The starting design is a 121-residue nanobody, modelled against an HCP-like protein from Diversispora epigaea, or possibly one domain of it. Every structure here, and every verdict on binding, comes from computation rather than measurement. Numbering runs sequentially along each chain, not by an antibody scheme.

Target: MCYEDGIGTIKDEEKAFQWYLKSAEGGYSNAQFNLAVCYDNGIGTIKDEEKTFQWYLKSAEGGDIKGQCNLAICYDNGIGTIKDEEKAFQWYLKSAEGGILKDNTILPYVMIMGLEP

Starting nanobody: EVQLVESGGGLVQAGGFLRLSCELRGSSFDNSIDAWFRQAPGKEREFVAGMRHNTYYAEFVKGRFTISRDNAKSTVYLQMSSLKPEDTAIYFCARLDIPETRLDGSIEVYWGRGTQVTVSS

Backbone model:
């Protein structure tokens, strides 16, 4: 039993976990990503690989690029799920596609208009 | 710095074939995904074919395109056959480096400039 509630760092982690939990249950994919990070690293909660996988899955389905990458890693390494190379490949690609839209929104248009060397 | 240089595009008649090449410069082939994407005018970039330990193809490609890799030449190929006008697009190769660190939420993605494939009726 903890006789003194909260070492300052521990209380801050528990507050962060509860905030991410509330936000993640509200459907925010970036909060779902951070909640999965909490379960993966034991931040404000006990480590839990199944919850790590579940919240990365929700984050990824919600369109969070980091969640998609980490979901792919979960399938690739069997974290909270059975290893599945095909699903890992699909989620790595989806994460990469999202990066294109953020980083190259103008470049594809320019290349389509015939500025190709 | 990693650079990807596509070549082999051009104008071809329907039913024809092309081989696209993507040369990687400044990188090794350790534990990565190599892929081809395409983008037609007014459409989003879409996956065509990719490989890691196995090969994977978009459903629209089934049986017509083959991805391969020559590690000695640091080159990835897309062999295209039975080409259709709807295959007209800019084709991009991509390299995804699989993260060494566990669950950090990022991957390194490298894109080529693209090569035009135009398939006439």

The binder lies across a largely helical surface. Its CDR1 Ile33, framework Phe37 and Phe47, and CDR3 Leu96, Ile98, Ile107 and Val109 cover a hydrophobic patch formed by target Phe89, Tyr92, Leu93 and Ala96. Pro99 rests on target Ile73, and Trp111 on target Ile100. In CDR2, Arg52 forms a salt bridge with target Asp76, His53 hydrogen-bonds to target Glu85, and Tyr56 leans on target Glu86 and Phe89. Arg102 in CDR3 pairs with target Asp40. Each round changes the parent, meaning the best design so far.

The first round combines Y56N, R102P and L103T, and predicted engagement of the target stays about the same. The pose shifts, with Asn56 keeping target Phe89 but losing Glu86. Pro102 gives up the salt bridge and settles against target Ile73, while Thr103 gains a backbone hydrogen bond to target Asn70. Gains may offset losses, and the parent stays.

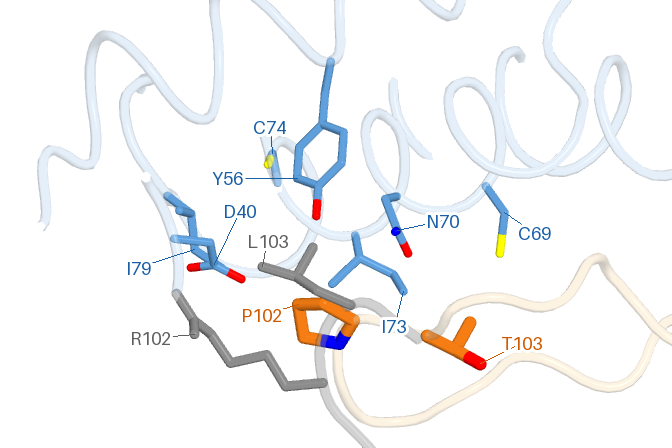
R102P and L103T near target Asp40, Asn70 and Ile73, with old side chains gray, new ones orange and target residues blue. Dashes in these pictures mark polar contacts in a single prediction; a bond that most other predictions lack is treated as absent in the text.

Carrying G50M, R52L and Y56V, all in CDR2, the modelled complex appears less stable than the parent's. Met50 gains packing on target Phe89, but Leu52 cannot pair with target Asp76 and Val56 only grazes target Glu86. As the binder moves, His53 also loses its hydrogen bond. The added hydrophobic contact seems poor compensation, and the changes are dropped.

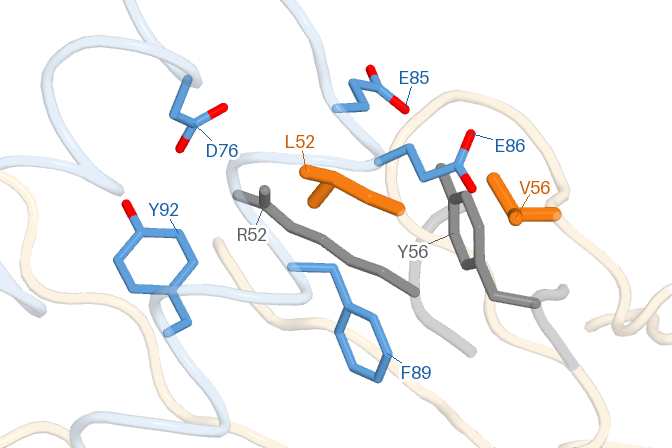
Y56V and R52L beside target Asp76, Glu85, Glu86 and Phe89.

With D104Q and G105D in CDR3, the complex is expected to form about as readily as before. Asp104 has no steady partner, whereas Gln104 makes a backbone hydrogen bond to target Asn70. Asp105, like the glycine, only skims target Lys66 and Asn70. The new bond brings no evident net benefit, so neither change is kept.

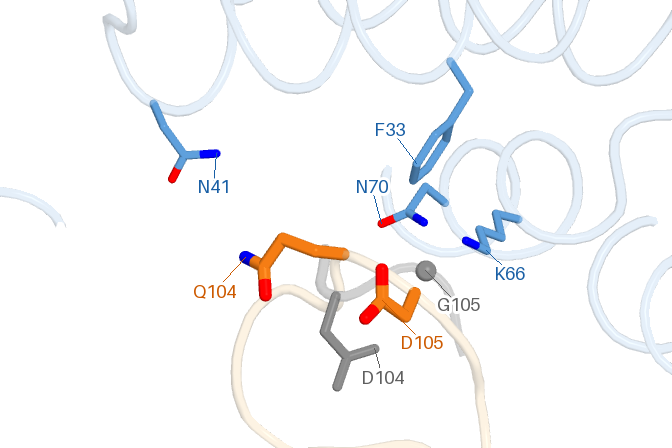
D104Q and G105D with target Lys66 and Asn70.

Together, G50V, R52S and D104L probably leave the binder holding the target far less tightly. The prediction settles on no reliable pose, so there are no new contacts to read. Serine is too short and uncharged to reproduce the salt bridge to target Asp76, and valine adds bulk near target Phe89, but no single change can be blamed. All are discarded.

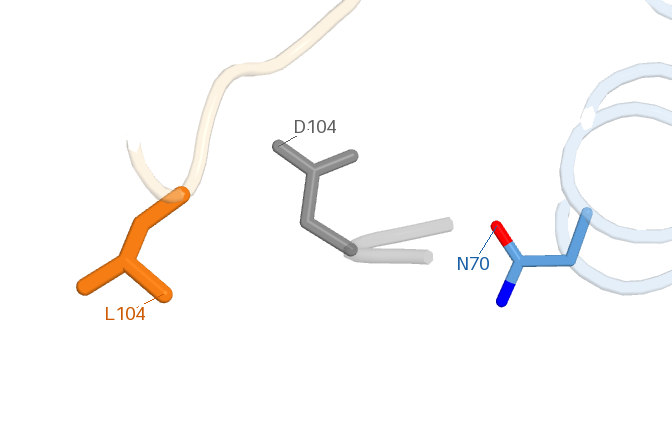
D104L near target Asn70, with the variant laid onto the parent's pose.

For Y56V, I98N and R102H, the predicted binding outlook is strongly negative, and again the binder cannot be placed with confidence. The changes remove an aromatic ring from target Phe89, put a polar amide where Ile98 meets target Tyr92, and replace the arginine that reaches target Asp40. Disturbing all these sites at once may be too much, and the parent stands.

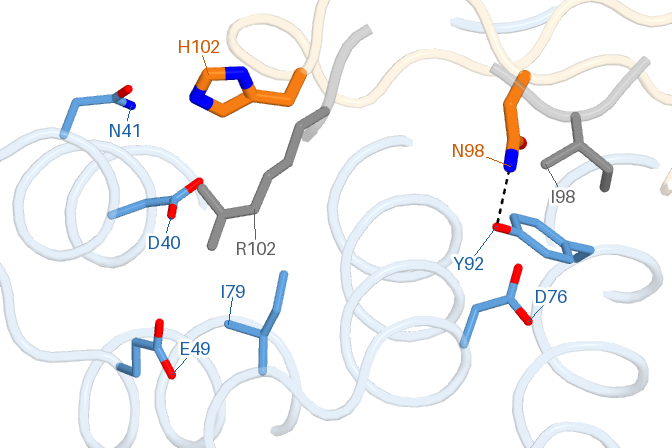
R102H and I98N with target Asp40, Ile79 and Tyr92.

With D104E alone, predicted engagement strengthens, and this variant becomes the parent. Glutamate keeps the charge and reaches one methylene farther, just brushing target Lys66 where aspartate has no steady contact. That touch hardly explains the gain. The pose also adjusts, and in this new parent Arg102 lies along target Asn70 and Ile73, with a backbone hydrogen bond to Asn70, so the benefit may be indirect.

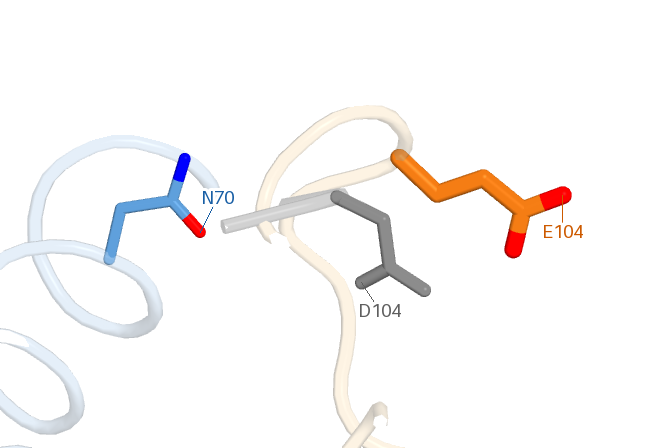
D104E shown with target Asn70.

Carrying I33F, L103F and I107F, the complex appears much less stable in the prediction, and the changes are dropped. Yet contacts grow: Phe33 adds target Glu85, Phe103 makes a backbone hydrogen bond to target Asn70, and Phe107 adds target Ser95. Binder Arg52 and Tyr56 also gain polar links to target Glu85. These contacts do not explain the loss, though the bulky rings may push the binder into a poorer fit.

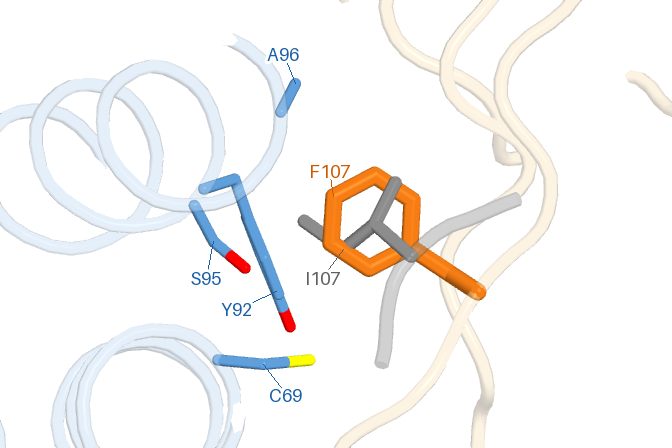
I107F against target Cys69, Tyr92, Ser95 and Ala96.

If the binder takes L96V and R102I in CDR3, its complex is predicted to form less readily. Val96 still sits on target Ala96, but Ile102 only grazes target Asn70 and Ile73, without the arginine's salt bridge or backbone hydrogen bond. Position 102 looks the likelier cause, although this pair cannot establish that. The parent is retained.

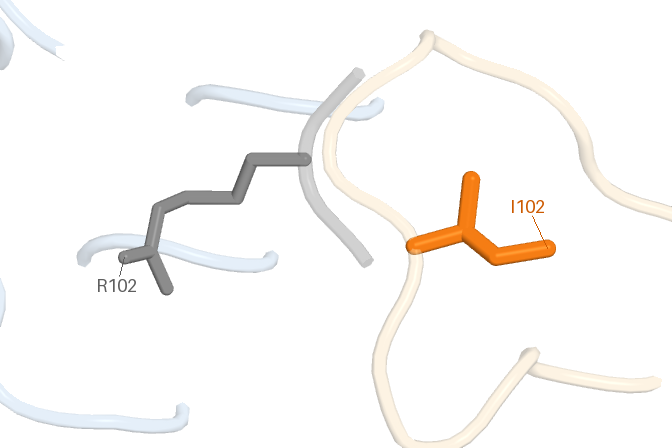
R102I with the old binder laid onto the new pose, and no target residue close enough to draw.

H53Y with Y56I probably loosens the hold on the target, and neither is kept. Tyr53 lies against target Glu85 without the histidine's hydrogen bond, and Ile56 keeps target Phe89 but loses Glu86. In the shifted pose, binder Arg52 gains contact with target Phe89 while framework Phe47 loses it. Trading a polar bond for packing may suit this acidic edge poorly.

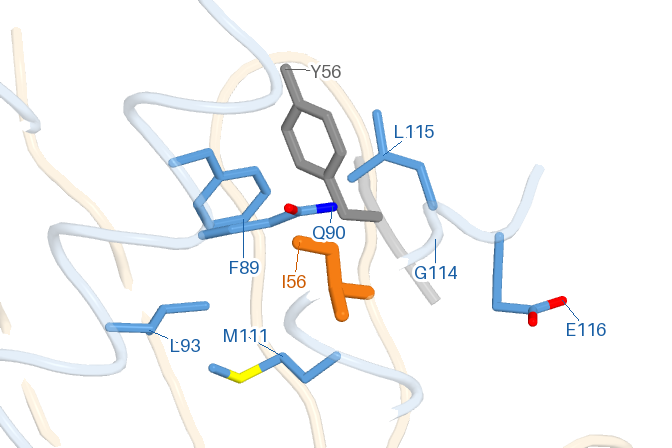
Y56I with target Phe89, Gln90 and Leu93.

For R52H and I107L, the predicted outlook is positive, and both pass into the parent. His52 surrenders the salt bridge to target Asp76, but the binder reseats and neighbouring His53 hydrogen-bonds to that aspartate instead. Leu107 keeps target Cys69, Tyr92 and Ala96 and adds Ser95, while Ile98 gains target Ile73. Closer CDR3 packing with a new partner for the aspartate is a plausible explanation, though credit cannot be divided.

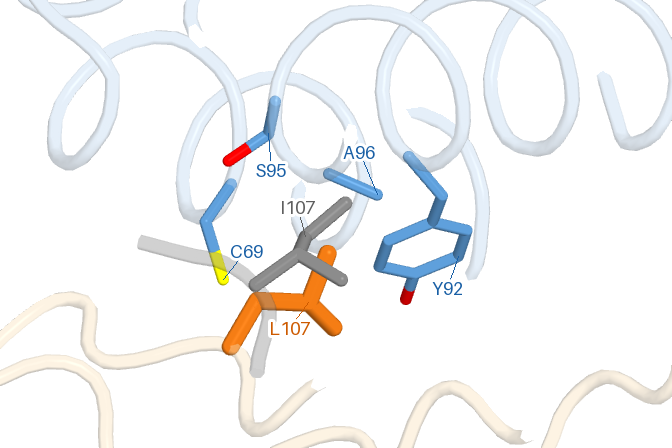
I107L beside target Cys69, Tyr92, Ser95 and Ala96, with the old binder laid onto the new pose.

With I33E, Y57R and L96V, predicted engagement falls sharply, and no dependable pose emerges. In the parent, Ile33 lies on target Phe89 and Tyr92, where a carboxylate would be costly to bury. That makes I33E a natural suspect, but Leu96 is also shortened over target Ala96, and CDR2 Tyr57, without a steady contact itself, could support its loop. The parent stays.

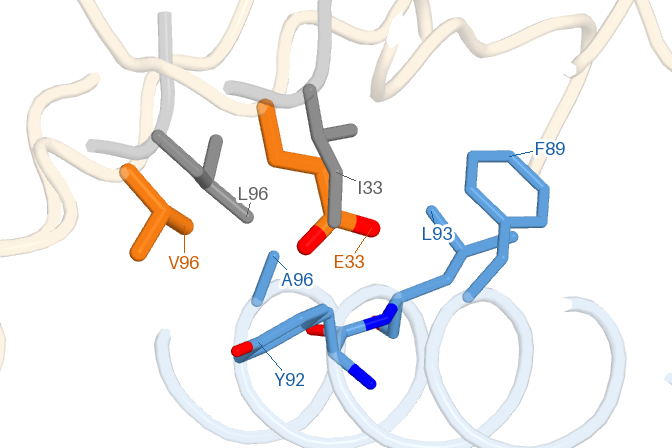
I33E and L96V with target Phe89, Tyr92, Leu93 and Ala96.

Carrying S28P and F29Y in CDR1 and S106I in CDR3, the modelled complex appears more stable, and this becomes the parent. Positions 28 and 29 have no steady target contact before or after, and Ile106 only brushes target Cys69, as the serine does. The pose moves, but these contacts leave the gain unexplained. Proline and a branched side chain might help by restricting the loops.

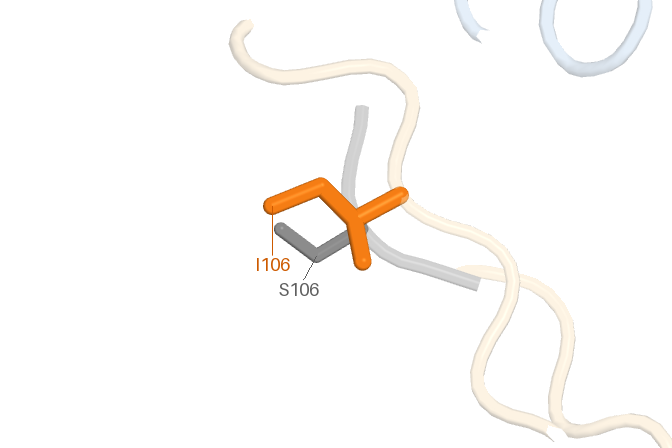
S106I with the old binder laid onto the new pose, and no target residue near enough to show.

With S32A, D34L and N54G, the complex is expected to form about as readily as the parent's. The CDR1 positions, 32 and 34, stay clear of the target. In CDR2, Gly54 loses the asparagine's hydrogen bond to target Glu85, and binder Tyr56 loses its bond to that residue's backbone. Neither loss shows in the outcome, and the parent is unchanged.

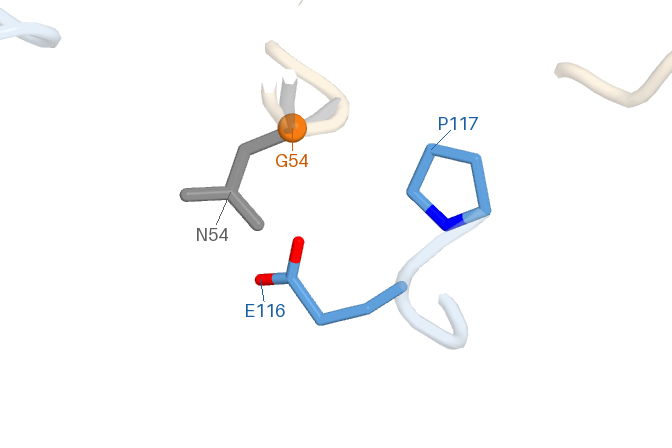
N54G with target Glu116 and Pro117, the old binder laid onto the new pose.

N54G with T101S probably leaves the binder gripping about as tightly, and is not adopted. CDR3 position 101 has no steady partner as threonine or serine. The same hydrogen bonds to target Glu85 disappear, this time without the pose moving. They may be worth little because water can replace them at the rim.

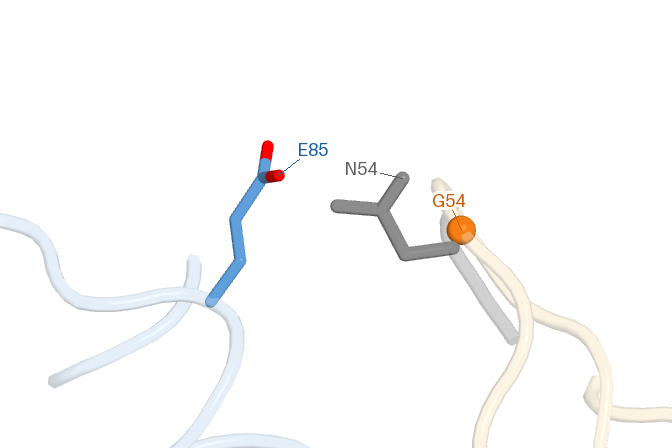
N54G beside target Glu85.

For R102I on its own, the predicted outlook is strongly negative. Ile102 keeps the backbone hydrogen bond to target Asn70, packs on target Asn70 and Ile73, and adds target Tyr56. Binder Leu103 even gains target Val37 and Asn41. What goes is the contact with target Asp40, salt bridge included, so this parent seems to depend on that pairing and keeps its arginine. The dependence may vary with context, since the starting design tolerates proline here alongside other changes.

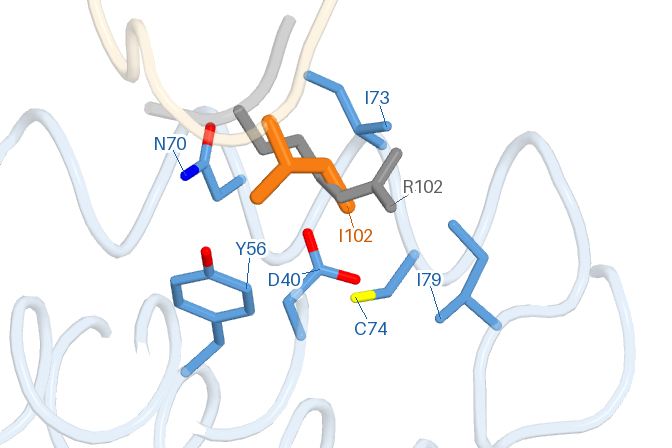
R102I among target Asp40, Tyr56, Asn70 and Ile73.

With D34L and N54G, predicted engagement is essentially unchanged, and the parent remains. Leu34 finds no steady partner, and the pose shifts as binder positions 54 and 56 again lose their hydrogen bonds to target Glu85. Every combination containing N54G so far suggests that these bonds are dispensable.

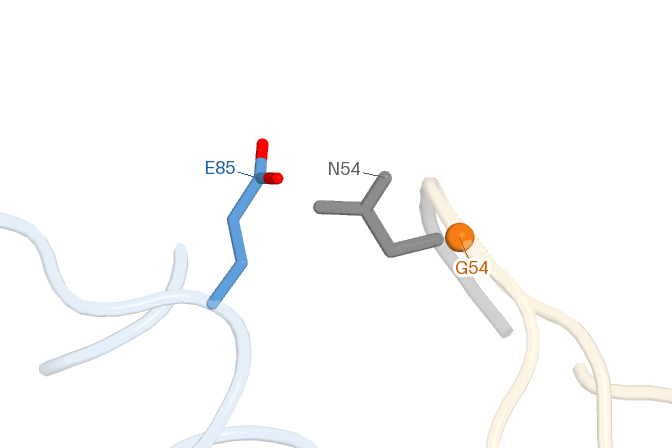
N54G shown with target Glu85.

Carrying I98F, R102S and L103T in CDR3, the modelled complex appears far less stable, and the changes are rejected. Phe98 keeps target Tyr92 but loses Ile73. Ser102 makes neither the salt bridge nor the backbone hydrogen bond, Thr103 only grazes target Val37, and Pro99 slips off target Cys69. The loop seems to lose both its charged anchor and its close packing.

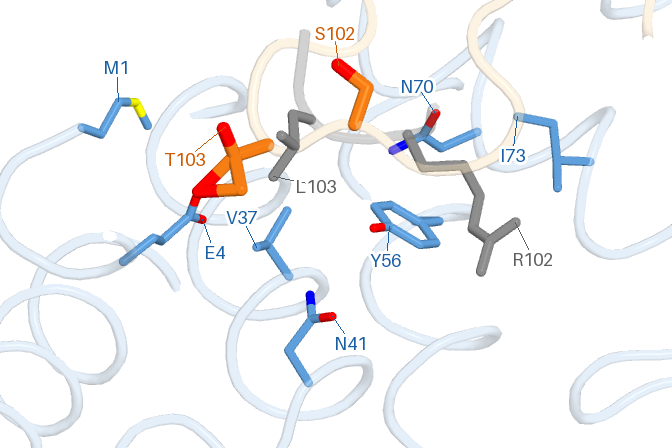
R102S and L103T near target Val37, Asn41, Asn70 and Ile73.

If the binder takes P99T and V109L, also in CDR3, its complex is predicted to form much less readily, so the parent holds. Thr99 leaves target Cys69 and barely reaches Ile73, while the larger Leu109 makes only glancing contact with target Ala96. Binder Arg102 lets go of target Asn70, and binder Leu107 of target Ala96. Either losing the rigid proline or crowding at 109 could unseat the loop.

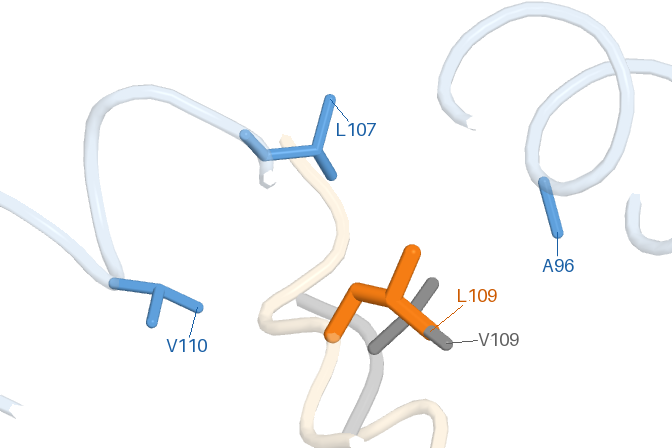
V109L with target Ala96, Leu107 and Val110.

The best design is therefore the parent from round twelve, carrying S28P, F29Y, R52H, D104E, S106I and I107L. It is predicted to bind far better than the starting nanobody, with a confidently modelled interface.

Final nanobody: EVQLVESGGGLVQAGGFLRLSCELRGSPYDNSIDAWFRQAPGKEREFVAGMHHNTYYAEFVKGRFTISRDNAKSTVYLQMSSLKPEDTAIYFCARLDIPETRLEGILEVYWGRGTQVTVSS

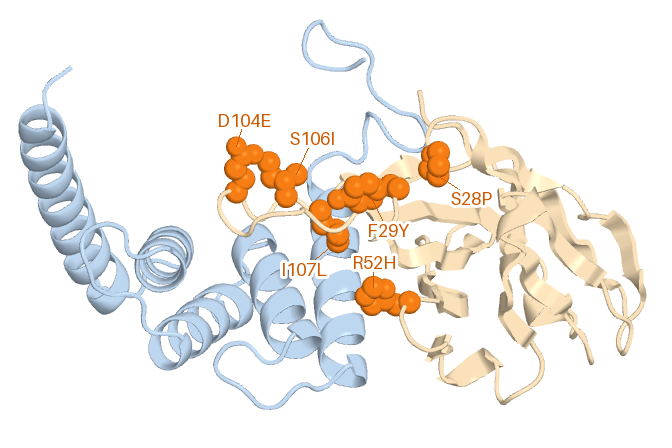
The whole final complex, with the target pale blue, the binder pale orange and side chains that differ from the start as orange spheres.

For this target, the predictions favor a close-fitting hydrophobic face over its Phe89, Tyr92, Leu93 and Ala96, continuing to Cys69 and Ile73. The binder supplies that with aliphatic Ile33, Leu96, Ile98, Leu107 and Val109, the compact ring of Pro99, and aromatic framework residues Phe37, Phe47 and Trp111. Combinations that put larger, polar or charged side chains at the aliphatic positions fare badly, even when they add contacts, although those changes are never tested singly.

Around that face, the predictions favor suitable partners for the target's acidic residues. The clearest case is binder Arg102, long and positively charged, pairing with target Asp40. Target Asp76 is served by a hydrogen bond from binder His53, with His52 alongside, and glutamate is preferred to aspartate at binder position 104. Binder Tyr56 covers target Glu86 and Phe89, whereas the hydrogen bonds to target Glu85 from positions 54 and 56 appear optional. The things to avoid are combinations that disturb the seating of CDR3, and trading the polar partners of target Asp40 and Asp76 for hydrophobic packing.